# Shaping a minibinder against an OmpA-like domain

A small alanine sits on a target helix among much larger tyrosines, leucines and charged residues, leaving room for a binder's side chains to reach in. This helix and a neighboring strand form the center of our site on an OmpA-like domain-containing protein from Arcobacteraceae.

Target sequence: MKKFTIYSLLVASVLFTAGCSEKNVDMTVDNTPKQVVDNSESALNTIPETTINEITDGSFTMGGEADNGVYYIINGKKVLIENVYFGFDKYDLTTSMKDVVMNNANKLSAVNTASTIKVTGNTDEWGTDEYNYALGLKRAKVVKDVLINNGVNANVTLVTLGESNPACTEKTSACWQKNRRVEHALTK

Starting minibinder, 66 residues: DELVFDNLTEKEMIMGLLIAFYLALGQKFVNYLKDKEKQEEFISQFNKVGFNNTDEIVEEFLELVQ

The two are predicted to dock like this:
């Protein structure tokens, strides 16, 4: 009886992701070019004594890519969300990488609960596909746990790509090190 | 290619991976796991990444797919 409930959840989760990425564009180019136009300057608010410089609604947009992460603009502030790197066959965080995840969590804590943070585990090319999917999933899980325990309020979804999404294809230890990583991506 | 997991226990993550491999490889994956030597190697590899309940979940998976 309880086994059926657990497996139902698993099947739905796995199947849904495998084929759906493009759907979002479906359509609605809603057309209405919702120009947030001109709203811009009804801001006659006189807020005198406090220096309030930040937007605080938890919204974000892309801010560009970097070699070791992705820039986002969160509440109007540009921040780098860094990749997390791992040793060969390792899924534990080194002290320095735990600090990276905690810094990411501090920045991501501003993202609102309607948003999703996709945490994607990746591996180098060594090992079987199945092993690398499992290793990537475990790496993503370790990062998610740190994010959640350090104030992230948005939904965090685990993704594993195993070895299928290399950042680098050269046959060198430097390239393999770049591939042993967890990436963060924000979606609405 | 992309596998998504949300709010899952360790056992659910293992089963999710097994189901995903079955969807990708079909009966070839089931036949692979029915080979005792291959099954033990598979379980050993999953144990290395901290999926320590894999032997139990492989047994349940094989019962589900016959």

All structures here are modelled, and all effects on binding are computed from them rather than measured.

The alanine is target Ala134, touched by binder Leu17, Phe46, Val49 and Phe51. Nearby, the binder's strand pairs with the target's at Leu158 and Thr160. Each round makes one replacement in the template, meaning the best design so far.

## Round 1: M13Q

Binder Met13, in the first helix, rests against target Leu137 and Lys141. With glutamine there, the design is predicted to bind worse. Gln13 keeps Leu137 but loses Lys141, and the binder shifts, parting its Leu17 from target Tyr133. These losses probably account for the decline, and the starting design remains the template.

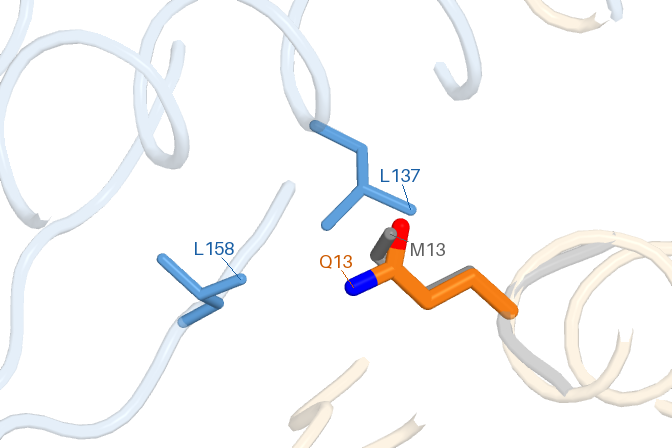
M13Q near target Leu137 and Leu158 (blue), with the old side chain gray, the new one orange and the old binder overlaid on the new pose. Here and below, any dashes link polar atoms that lie close in one sampled model; the text follows the consensus of the predictions, so the two can differ.

## Round 2: I19Y

In the same helix, binder Ile19 only grazes target Val11. The replacement is predicted to be harmful. Tyr19 reaches target Phe4 and Tyr7 as the binder moves, so accommodating the ring may cost more than its contacts repay.

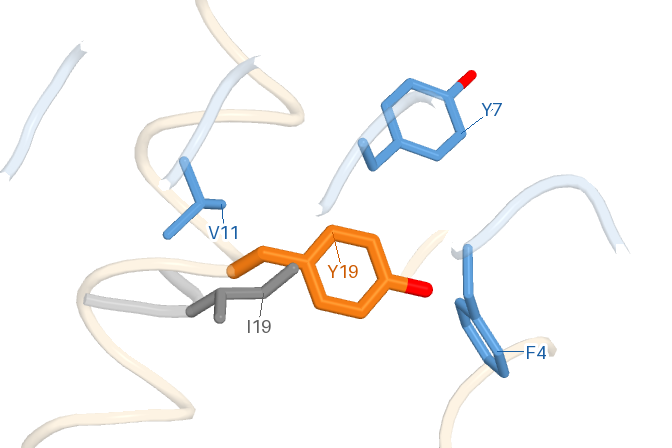
I19Y with target Phe4, Tyr7 and Val11.

## Round 3: F46W

Binder Phe46, in the third helix, lies against target Ala134. Tryptophan is inferior by the score. It still touches Ala134, but the pose changes and binder Val49 loses that same partner, suggesting that the double ring crowds this spot.

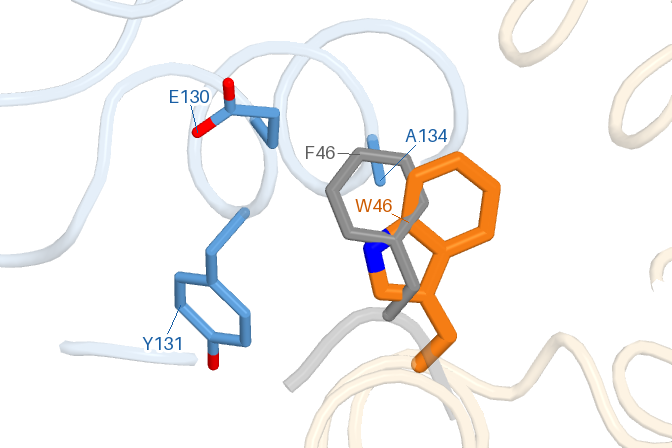
F46W with target Glu130, Tyr131 and Ala134.

## Round 4: V49A

A turn further along, binder Val49 contacts target Tyr131, Ala134 and Leu135. Alanine is predicted to strengthen binding, and V49A enters the template. Ala49 keeps all those partners, while binder Lys48 gains contact with target Asp89. A smaller side chain probably lets the helix settle more comfortably.

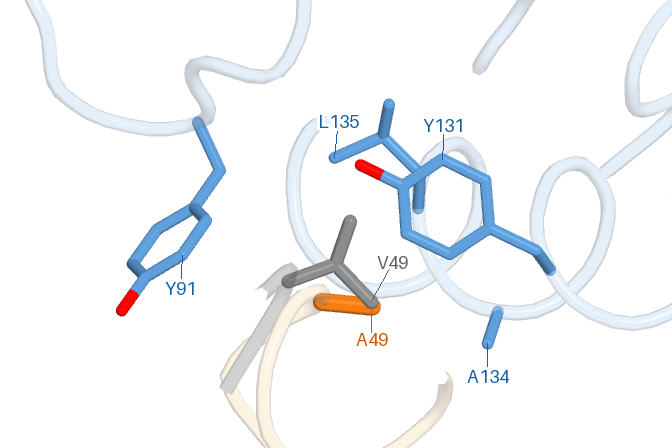
V49A among target Tyr91, Tyr131, Ala134 and Leu135.

## Round 5: F46Y

This replacement adds a hydroxyl to binder Phe46, the ring on target Ala134. It is predicted to be harmless but offers no clear gain, so the template keeps phenylalanine. Tyr46 retains Ala134, touches target Glu130 and hydrogen-bonds to its backbone in a shifted pose. The new bond may merely repay the cost of taking the hydroxyl out of water.

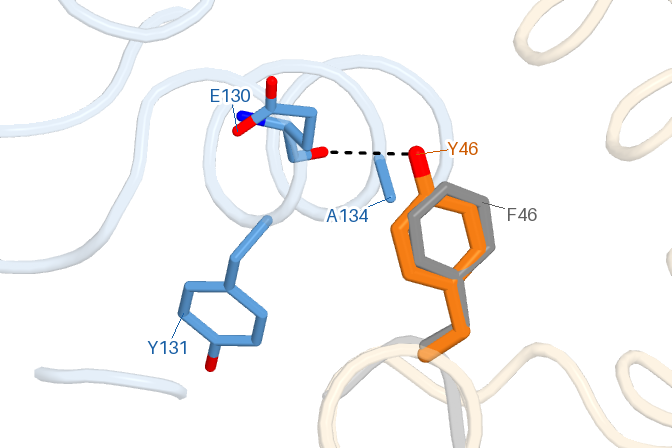
F46Y near target Glu130, Tyr131 and Ala134, with the old binder overlaid on the new pose.

## Round 6: K28L

Binder Lys28, in the second helix, has no consistent partner on the target. Leucine is predicted to destabilize the complex greatly. The variant cannot be placed reliably, and interface contacts do not explain why. One possibility is that the lysine supports the binder's own fold.

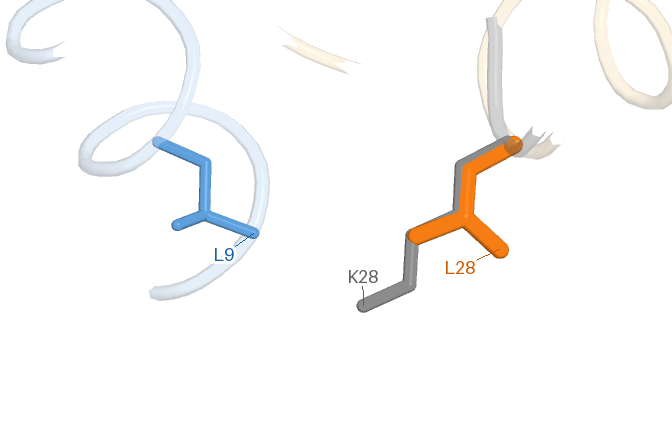
K28L with target Leu9, the variant superimposed on the earlier pose.

## Round 7: F51I

From a loop, binder Phe51 nestles against target Ala134, Leu137 and Lys138. The isoleucine variant is far inferior by the score. No trustworthy placement emerges for it, so we can only suspect that a short, branched side chain fails to cover the surface that the flat ring spans.

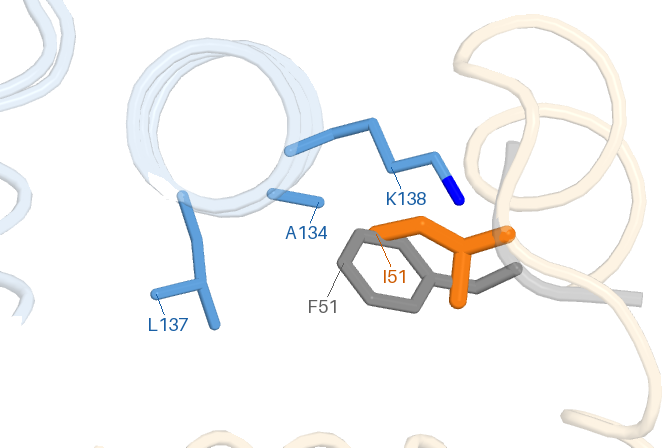
F51I with target Ala134, Leu137 and Lys138, the variant superimposed on the earlier pose.

## Round 8: E2G

Just before the binder's strand, Glu2 forms a salt bridge with target Lys118 and touches target Val159. Glycine is predicted to be helpful, and the template now carries E2G/V49A. Gly2 only brushes target Val159, Thr160 and Leu161, while binder Met15 picks up target Leu10. An exposed salt bridge is often worth little, and a more flexible backbone may ease the adjoining strand pairing.

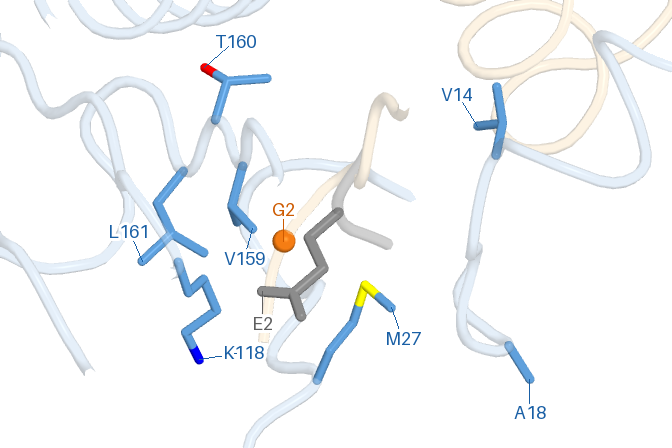
E2G with target residues including Lys118, Val159, Thr160 and Leu161.

## Round 9: Q45E

Binder Gln45, in the third helix, leans on target Tyr131. Glutamate is predicted to weaken binding sharply. It keeps Tyr131 and hydrogen-bonds to target Thr128, but brings a negative charge close to target Glu130. Repulsion is the likely problem: the binder shifts, its Lys48 leaving target Asp89 and its Met15 leaving target Leu10.

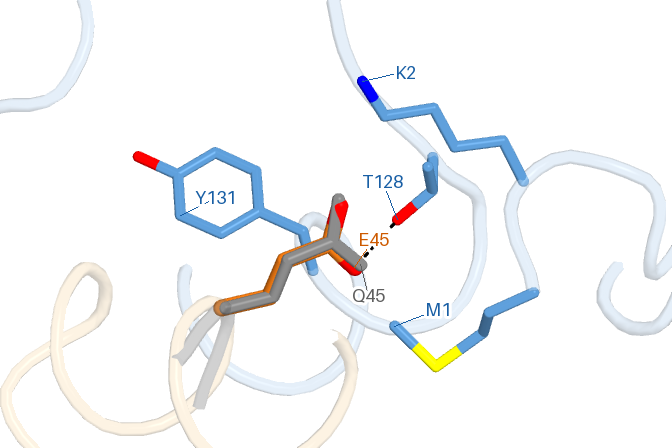
Q45E near target Thr128 and Tyr131, with the old binder overlaid on the new pose.

## Round 10: M13E

We return to binder Met13, which lies along target Leu137 and Lys141. The glutamate variant is superior by the score and becomes the template. Glu13 preserves both contacts and adds a salt bridge to Lys141, although binder Leu64 loses target Tyr7. Since the similarly shaped but neutral glutamine is inferior to methionine in round 1, charge is the likely source of the gain.

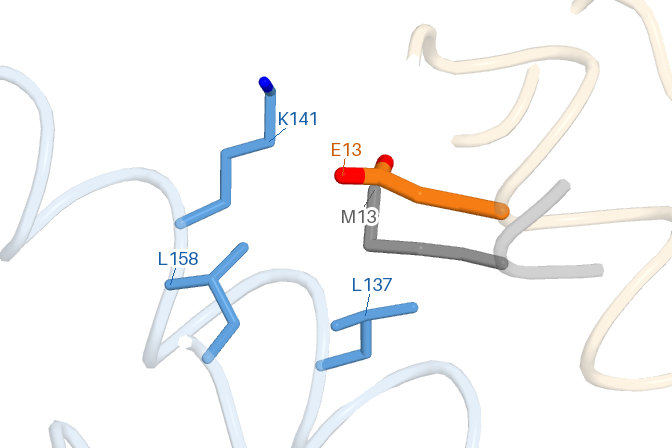
M13E with target Leu137, Lys141 and Leu158.

## Round 11: K48G

In the template's third helix, Lys48 touches target Tyr131 and forms a salt bridge with target Asp89. Removing its side chain is predicted to be very harmful. Gly48 loses the bridge and merely skims target Tyr91 and Tyr131. The missing contacts probably matter, and glycine may also loosen the helix.

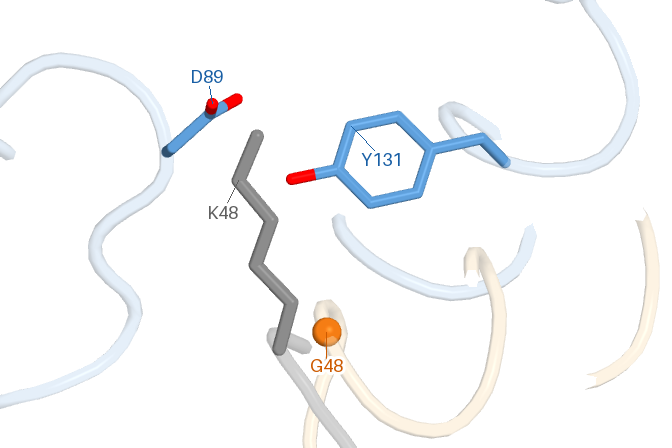
K48G beside target Asp89 and Tyr131.

## Round 12: F5K

Phe5, on the binder's strand, sets its ring against target Leu137 and makes a backbone hydrogen bond with target Leu158. With lysine, the design is predicted to bind far worse. Its position on the target becomes uncertain. A charge in this greasy patch plausibly disrupts both packing and strand pairing.

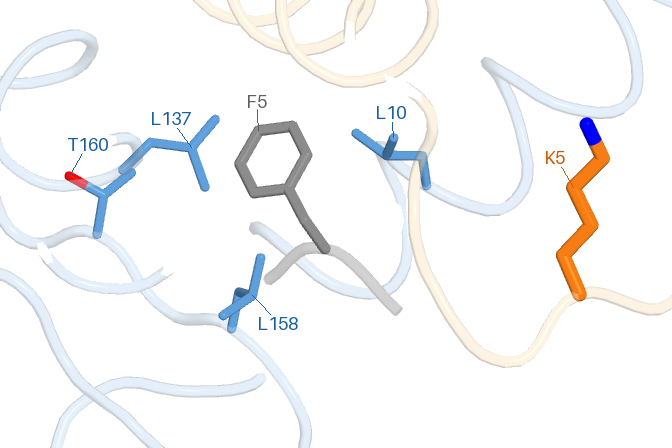
F5K with target Leu10, Leu137, Leu158 and Thr160, the variant superimposed on the earlier pose.

## Round 13: L3M

On the same strand, binder Leu3 contacts target Tyr133 and Thr160, pairing backbone to backbone with the latter. Methionine is predicted to weaken binding greatly. Those contacts all persist, and binder Asp6 even gains a salt bridge to target Lys144, so the contacts leave this result unexplained. Perhaps the more flexible methionine fits less snugly.

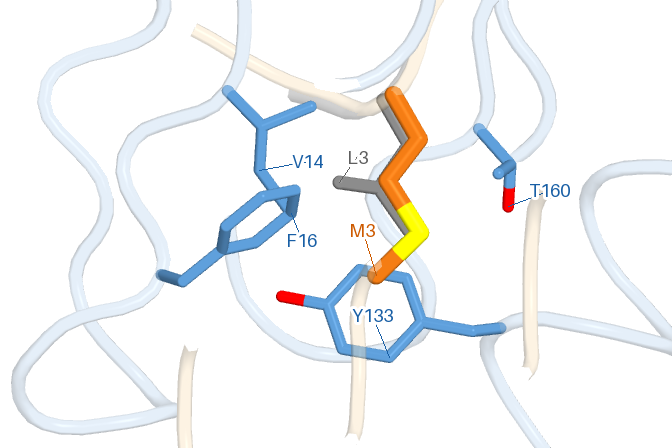
L3M among target Val14, Phe16, Tyr133 and Thr160.

## Round 14: F42Y

Binder Phe42, in the third helix, sits against target Glu130. Tyrosine is predicted to destabilize the complex. The ring still meets Glu130, but the binder moves and gains no hydrogen bond to the target. The added polarity may go uncompensated.

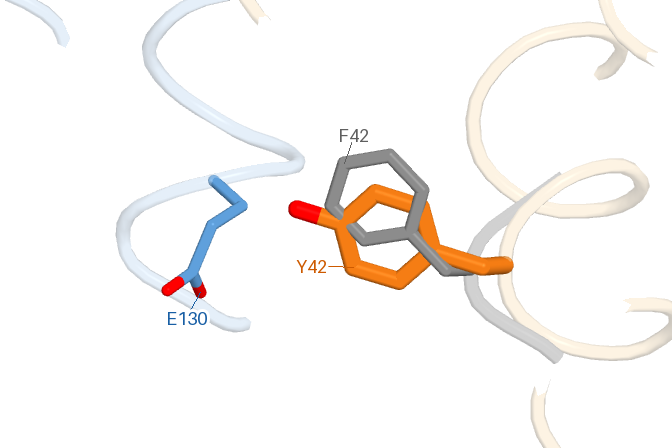
F42Y beside target Glu130.

## Round 15: F51M

Binder Phe51, the loop residue covering target Ala134, Leu137 and Lys138, now becomes methionine. By the score, this variant is far inferior. Met51 reaches the same partners, and binder Phe46 gains target Glu130, so no lost contact explains the drop. Together with F51I, the result suggests that this position needs a broad, rigid ring as well as hydrophobicity.

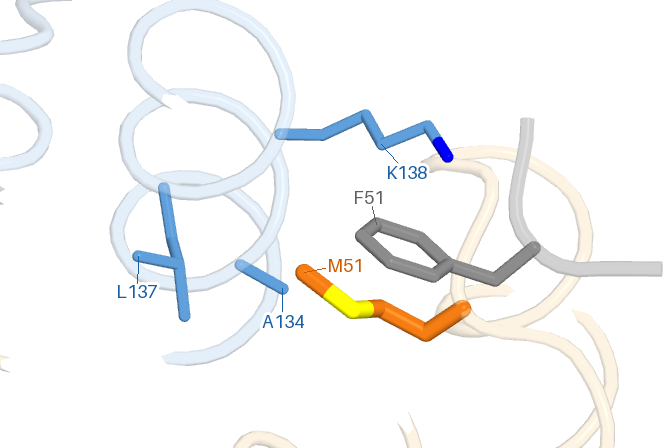
F51M with target Ala134, Leu137 and Lys138.

## Round 16: F42H

Histidine takes the place of binder Phe42 against target Glu130. The variant is predicted to bind worse. His42 keeps the contact, while binder Gln45 gains a hydrogen bond to target Thr128 and binder Leu64 regains target Tyr7. As with tyrosine, a more polar ring may be a poorer match for the glutamate's carbon chain.

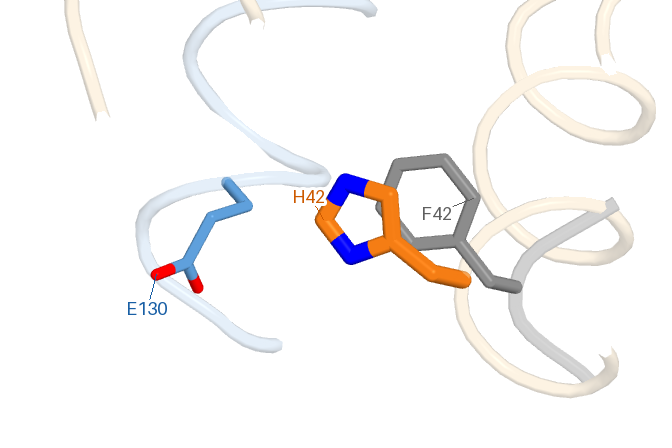
F42H beside target Glu130.

## What this target wants

The best design overall is E2G/M13E/V49A. It is predicted to bind far better than the starting design, and its interface is modelled with confidence.

Final sequence: DGLVFDNLTEKEEIMGLLIAFYLALGQKFVNYLKDKEKQEEFISQFNKAGFNNTDEIVEEFLELVQ

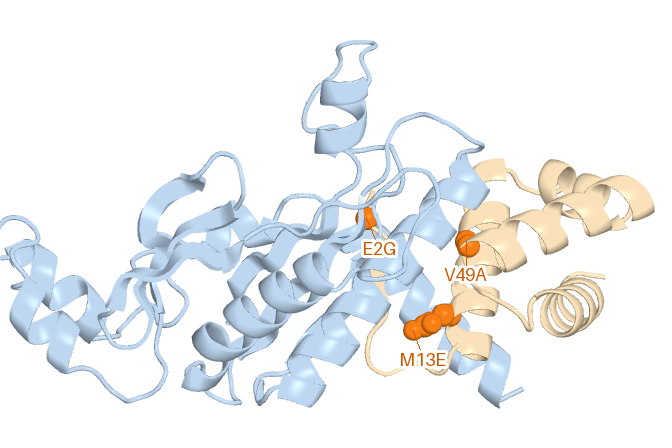
The final complex, with the target pale blue, the binder pale orange and the side chains that differ from the start as orange spheres.

The predictions favor a closely fitted nonpolar core. On the binder's strand, Leu3 and Phe5 pair with target Thr160 and Leu158 while covering target Tyr133 and Leu137. Around target Ala134, the preferred binder residues are phenylalanine at 51, phenylalanine or tyrosine at 46, and a small alanine at 49. Against target Glu130, binder position 42 does best with plain phenylalanine.

Around that core, the predictions favor complementary charges: binder Glu13 for target Lys141, and binder Lys48 for target Asp89. They also prefer neutral glutamine at binder position 45 and glycine at 2, even at the price of a salt bridge.

They argue against bulkier rings at binder positions 19 and 46, more polar rings at 42, methionine at 3, lysine at 5, loss of the ring at 51, and a negative charge at 45, close to target Glu130. They also favor keeping binder Lys28 over leucine, although it makes no lasting contact with the target.